# Fitting a nanobody to a bacterial transcriptional regulator

The site considered here, on a transcriptional regulator from Pseudomonadota, mixes nonpolar side chains with charged ones across helices and loops. Covering a nonpolar surface releases water favorably, whereas stripping water from a charge costs energy that a new partner must repay. A binder has to manage both at once.

The target, possibly one domain of the full protein: MSLKKALKAVGGPSQLAGRIGVTAQAVCQWKKVPAGRVLAVERVSGVSRSDLRPDLYPPEIDRTRTGGVAL

The starting nanobody (VHH): QVQLQESGGGLVQAGGSLRLSCAASGSTFIFDLMGWYRQAPGKLRELVAAIDIDGITAYADSVKGRFTISRDNAKNTVYLQMNSLKAEDTAVYYCNAVYERDDIVYRYWGQGTQVTVSS

This is the structural model for those sequences.
């Protein structure tokens, strides 16, 4: 759902695509932000990288309980 | 197959500098994401710096302005330049690389390199 938050923040798929240098068609196909695009989307949308891809960037407060979930 | 090898760790005085390197071998692809994590005794492993395929970077607040991440895709290598080191930077530093294909995440870790900052 964080992808929808990012799209709303920048004004839709065409706006996001233009700001990060990909096609609108690619953005429309995304179910989640691709691993190589998370930092760019965070920068332009303000949605945190941990919200966009918690599997890649675990939230700080959960690390003690999960013991570093990225394997 | 894919192996990450860190180098450049060691003992340094506070205020000093170190440069970490991490070379990836066994891959035929460019990683989507490369980065450095660190773990001090009794603490969580935390992200220090990350760099994506386009060179967009992110840093932990505690290292902004002091550390610089970069990558050399031709050498399949990521670097961490650490300046103005503090005792709080003492940790094992781990190289990390991510490749994503068809919604499958492949994440690779180095063995870690110790950085010790003395006063």

Every structure and binding effect described here is computed, not measured. Numbering runs sequentially along each chain rather than by an antibody scheme, and residues belong to the binder unless marked as the target's.

The starting design, which is the first lead, meets the target with all three complementarity-determining regions (CDRs) and part of its framework. Each candidate is built from the current lead and compared with it.

## 1. A50L/I53A/T57N

In CDR2, A50 grazes target L39 and Y57, I53 grazes target G36, and T57 makes a backbone hydrogen bond to target R43. With these substitutions the modelled interface improves, and the candidate becomes the current lead.

In a shifted pose, L50 packs against target L39 and Y57, N57 adds a second hydrogen bond to target R43, and A53 has no steady contact. Fuller nonpolar packing and the extra bond may both contribute.

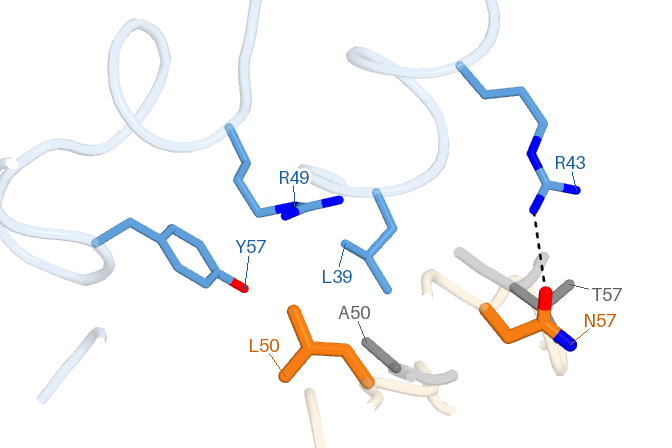
A50L and T57N near target L39, R43, R49 and Y57, with old side chains gray, new ones orange and target residues blue. Here and below, any dashes link polar atoms that lie close in one sampled model; the text counts only contacts that most of the models share.

## 2. L33Y/A58D

L33 in CDR1 rests against target L39 and Y57, while A58 in CDR2 only just reaches target L39 and R49. The predicted effect is strongly negative, so the lead stands.

The pose moves, Y33 keeps only the contact with target Y57, and D58 forms a salt bridge with target R49. That bridge may not repay the cost of placing a carboxylate beside a leucine, although either substitution could be responsible.

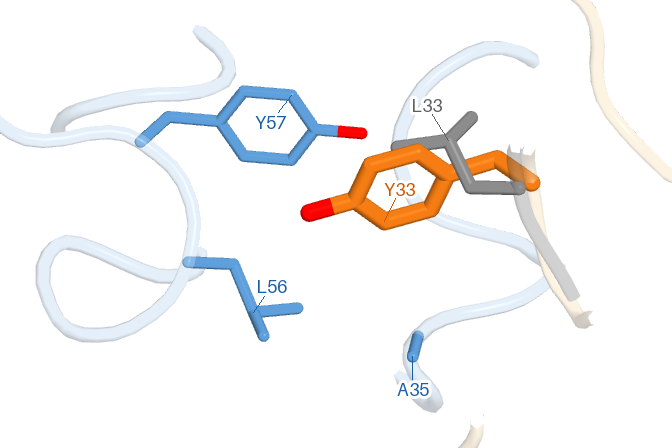
L33Y near target A35, L56 and Y57, with the old binder laid onto the new pose.

## 3. V98Y/E100Q

In CDR3, V98 lightly touches target A35 and L56. E100 packs against target A35, hydrogen-bonds to its backbone and forms a salt bridge with target R53. The pair is expected to hurt considerably and is dropped.

Y98 gains packing and a hydrogen bond at target L56, but the pose shifts and R107 loses its own bond to that residue's backbone. Q100 keeps the target A35 contacts without the salt bridge. Lost charge pairing and crowding by tyrosine are both plausible causes.

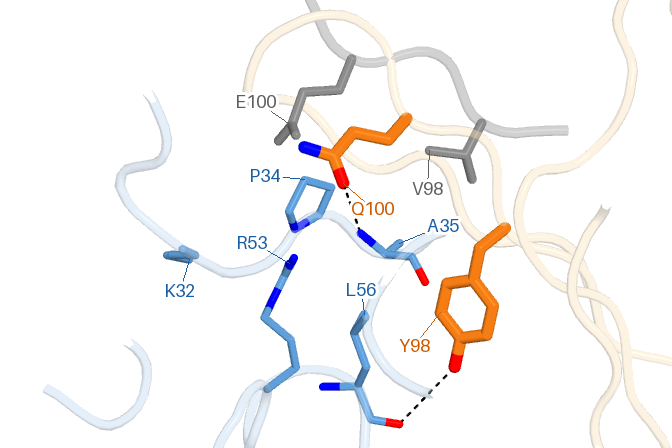
V98Y and E100Q beside target K32, P34, A35, R53 and L56.

## 4. L33M/D52H/D103E

L33 contacts target L39 and Y57, D52 skims target G36, L39 and A40, and D103 skims target K32. The combination is predicted to be very damaging and is not kept.

No reliable pose emerges, so contacts cannot explain the result.

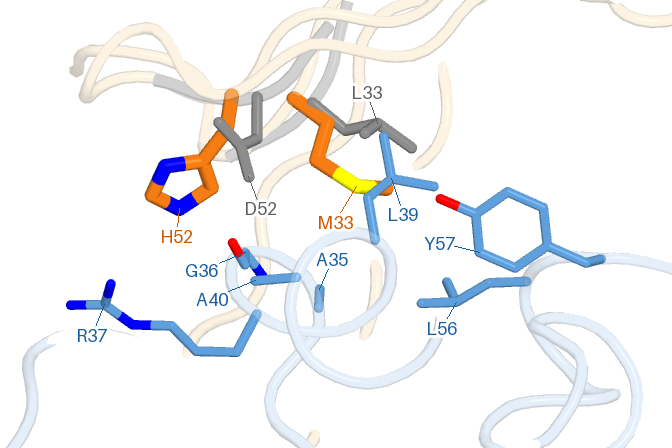
L33M and D52H with target residues including A35, G36, L39, A40 and Y57.

## 5. N96Q/E100Y

N96 has no steady partner, whereas E100 engages target A35 and R53. The substitutions are predicted to be tolerated, with no clear gain, and the lead stays.

Q96 grazes target I61, while Y100 hydrogen-bonds to target K32 and R53 and packs against target A35 and L56. As the pose shifts, framework L47 gains contacts along target D62 to T64, and CDR1 loses some packing. The salt bridge at position 100 thus seems replaceable when other contacts compensate.

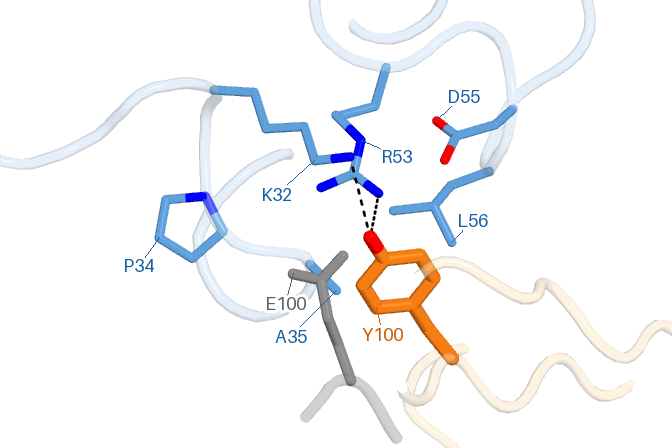
E100Y among target K32, P34, A35, R53, D55 and L56.

## 6. D52S/A58S

D52 makes marginal contact with target G36, L39 and A40, as A58 does with target L39 and R49. Predicted affinity is about the same, and the lead is retained.

S52 remains peripheral, and S58 hydrogen-bonds to target R49. Elsewhere, D103 gains a salt bridge with target K32 while L33 loses its packing against target L39. The gains and losses probably offset each other.

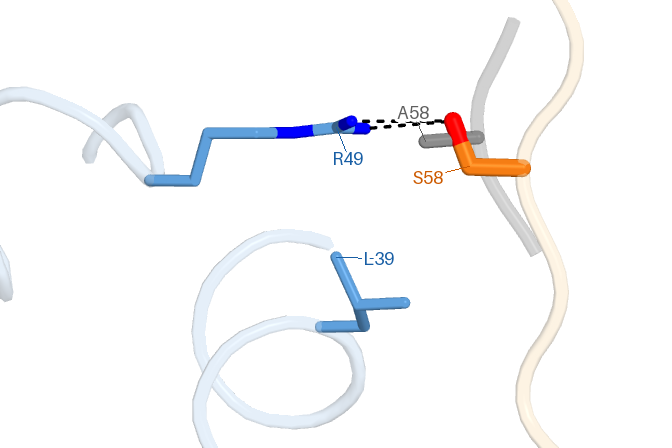
A58S next to target L39 and R49.

## 7. L33Y/D54T

L33 lies against target L39 and Y57, and D54 in CDR2 forms a salt bridge with target R37. Predicted affinity is higher, making this candidate the current lead.

Y33 packs against target A35 and Y57, T54 only brushes target R37, and D103 pairs with target K32. The aromatic ring may suit this patch, and the lost bridge may have been worth little. Since L33Y also appears in candidate 2, suspicion there falls more on A58D.

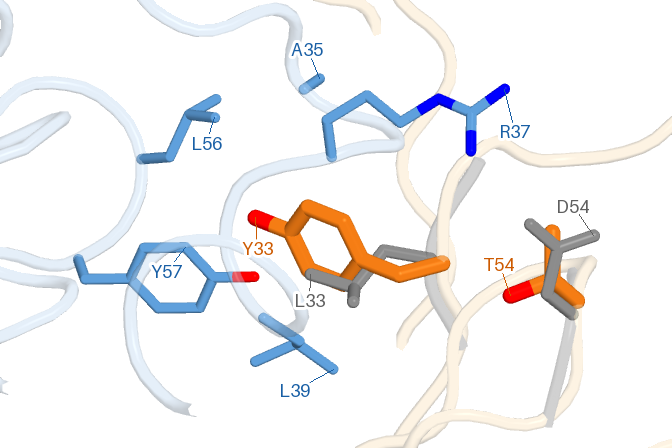
L33Y and D54T with target A35, R37, L39, L56 and Y57.

## 8. A58L/V98A/D103E

A58 grazes target L39 and R49, V98 grazes target L56, and D103 forms a salt bridge with target K32. The predicted effect is roughly neutral, and nothing is carried forward.

L58 packs against target R49, A98 stays marginal, and E103 loses the bridge. In the altered pose, Y33 trades target A35 for L56, and L50 slips off target L39. Packing appears to be redistributed more than increased.

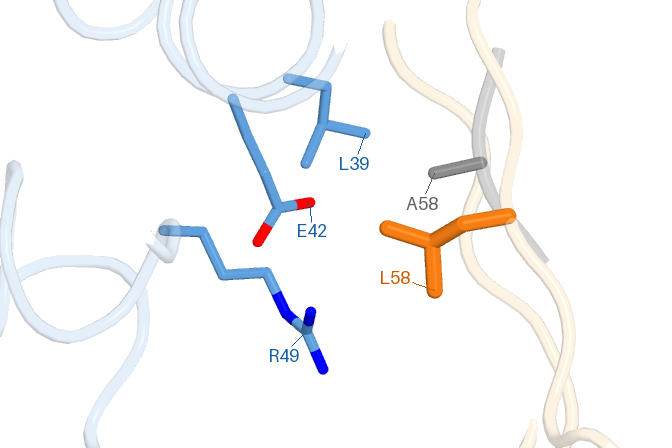
A58L beside target L39, E42 and R49.

## 9. L50A/I56E

L50 packs against target L39, R49 and Y57, and I56, also in CDR2, covers target L39 and A40. The modelled interface deteriorates, so the lead is unchanged.

A50 scarcely reaches target L39 and Y57. E56 keeps the old packing and adds a salt bridge with target R43, but the pose shifts and N57 loses both bonds to that arginine. The new bridge probably cannot make up for these losses.

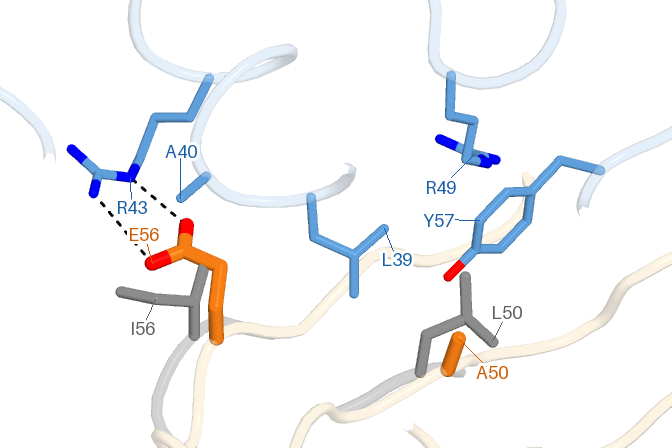
L50A and I56E near target L39, A40, R43, R49 and Y57.

## 10. Y33R/A58E

Y33 sits against target A35 and Y57, and A58 lies at the edge of target L39 and R49. These substitutions are expected to hurt badly and are discarded.

The binder cannot be placed with confidence. Both substitutions bring charge toward nonpolar target residues, a possible cause that no contacts are available to support.

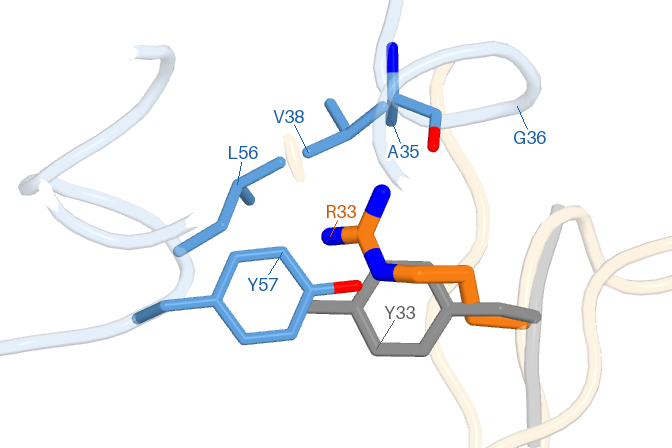
Y33R laid onto the earlier design's pose, with target A35, G36, V38, L56 and Y57.

## 11. Y33L/R107K

Y33 contacts target A35 and Y57, while R107 in CDR3 hydrogen-bonds to the backbone of target L56. Predicted affinity is lower, and the lead remains.

L33 returns to target L39 and Y57, and K107 packs against target L56 while bonding to the backbone of target D55. N57 loses one bond to target R43, and D103 loses its salt bridge. The result fits a preference for tyrosine at 33, arginine at 107, or both.

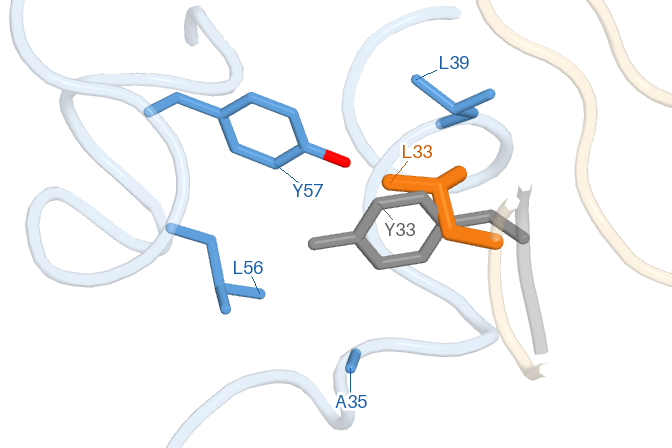
Y33L among target A35, L39, L56 and Y57.

## 12. D32V/D52I/R107Y

D32 in CDR1 rests on target A35 and G36, D52 skims target G36, L39 and A40, and R107 bonds to the backbone of target L56. The predicted effect is sharply negative, and the candidate is set aside.

With no dependable pose, the cause is unresolved. Exchanging charges for less polar side chains is evidently no general recipe here.

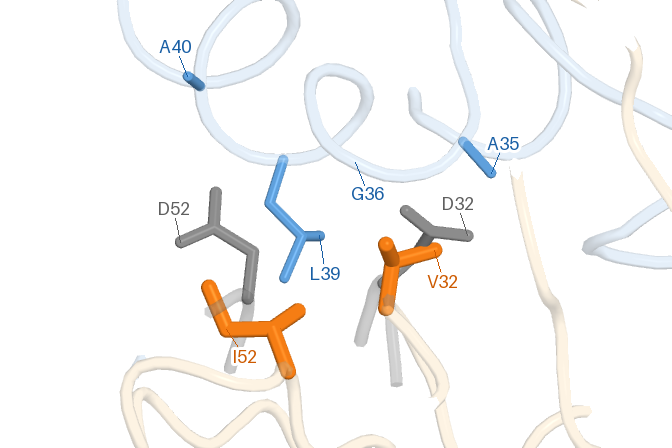
D32V and D52I with target A35, G36, L39 and A40.

## 13. D32N/R107N

Asparagine replaces both D32, which touches target A35 and G36, and R107, which bonds to the backbone of target L56. Predicted affinity is much lower, so the lead holds.

Again the pose is too uncertain to read. Asparagine may be too short to do the job of R107, or the charge of D32 may matter, but neither is tested alone.

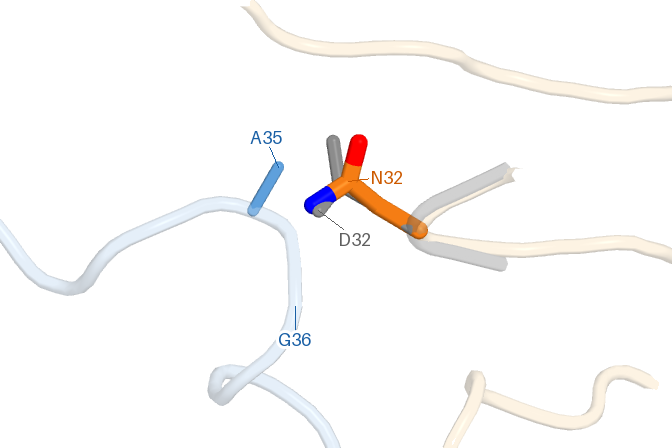
D32N laid onto the earlier design's pose, beside target A35 and G36.

## 14. L50D/N57Q

L50 lies against target L39, R49 and Y57, and N57 makes two hydrogen bonds to target R43. The pair is predicted to be damaging and is not adopted.

In a shifted pose, D50 still packs against target L39 and Y57, adding a salt bridge with target R49 and a hydrogen bond to target Y57. Q57 keeps only the backbone bond. Dehydrating a carboxylate in this nonpolar setting probably costs more than its new bonds return.

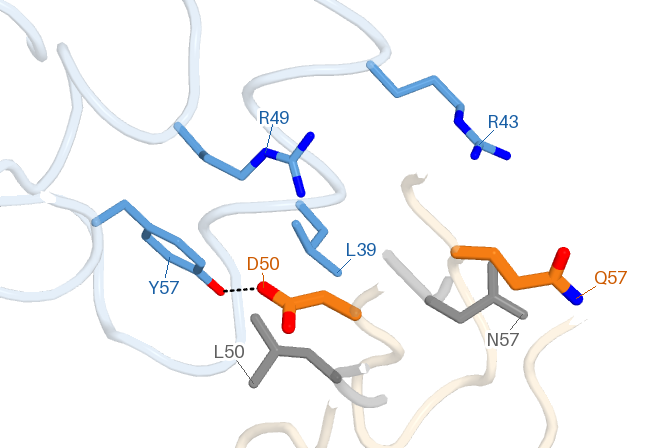
L50D and N57Q near target L39, R43, R49 and Y57.

## 15. A58L/D103N

A58 only just reaches target L39 and R49, and D103 pairs with target K32. The substitutions are expected to help, and the candidate takes over as the current lead.

L58 packs against target L39 and R49, displacing L50 from the latter, while N103 gives up the salt bridge. Framework Y37 gains a bond to the backbone of target I61, and L44 and R45 engage target R63. Broader packing is a likely reason, but A58L also occurs in the neutral candidate 8, so its value seems to depend on the accompanying substitutions.

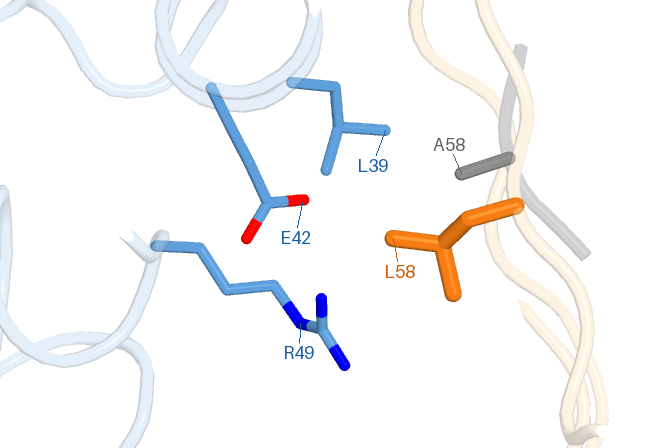
A58L with target L39, E42 and R49.

## 16. L50A/T54D

L50 packs against target L39 and Y57, and T54 brushes target R37. The modelled interface deteriorates greatly, and the lead is kept.

D54 restores the salt bridge with target R37, but A50 hardly touches the patch that leucine covered. The pose shifts, with Y33 leaving target A35 and Y37 leaving target I61. As in candidate 9, an added salt bridge apparently fails to offset lost packing.

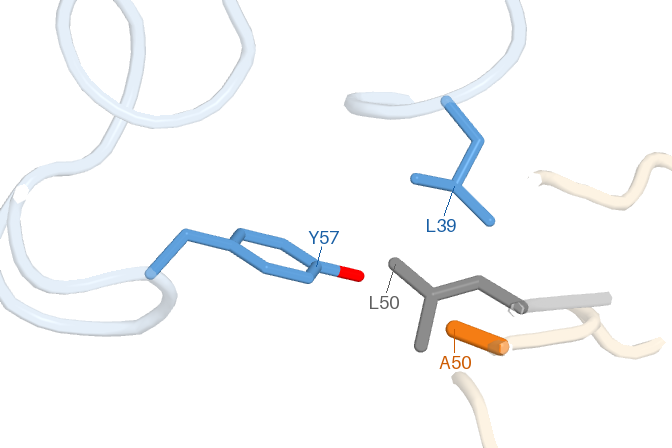
L50A beside target L39 and Y57.

## What this target wants from a binder

The best design overall is candidate 15, which carries L33Y/A50L/I53A/D54T/T57N/A58L/D103N. Its interface is modelled with confidence, and its predicted affinity is much higher than that of the starting design.

Its sequence: QVQLQESGGGLVQAGGSLRLSCAASGSTFIFDYMGWYRQAPGKLRELVALIDATGINLYADSVKGRFTISRDNAKNTVYLQMNSLKAEDTAVYYCNAVYERDNIVYRYWGQGTQVTVSS

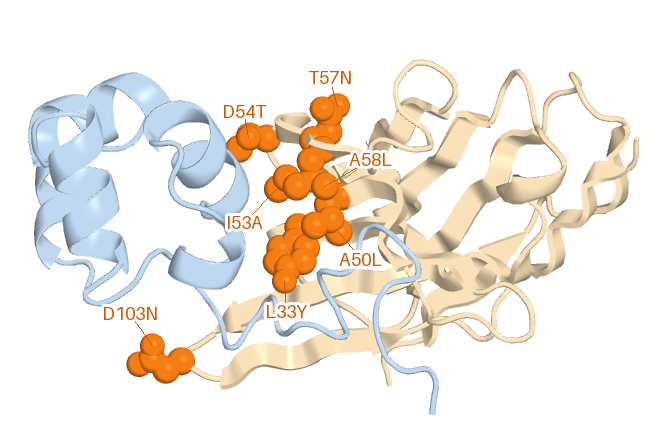
The whole final complex, with the target pale blue, the binder pale orange and side chains that differ from the start as orange spheres.

Because substitutions always come in groups, preferences at single positions are inferences. The predictions favor a well-filled, largely nonpolar center: Y33 against target A35 and Y57, L50 against target L39 and Y57, I56 against target L39 and A40, and L58 against target L39 and R49.

Around it, they favor keeping polar residues, with D32 on target A35 and G36, N57 bonding through its backbone to target R43, and R107 reaching the backbone of target L56, where V105 also packs. Position 100 appears to need a partner for target R53, either glutamate or, alongside N96Q, tyrosine. Framework Y37, L44, R45, L47 and W109 extend the interface over target I61, R63 and T64, while neutral polar residues suffice at 54 and 103.

The predictions argue against shrinking L50, placing charge at 33, 50 or 58, or replacing D32 and R107 together. Bulky residues at 52 are also suspect. Although this site is rich in arginines, the favored designs do not give up nonpolar packing to form salt bridges with them.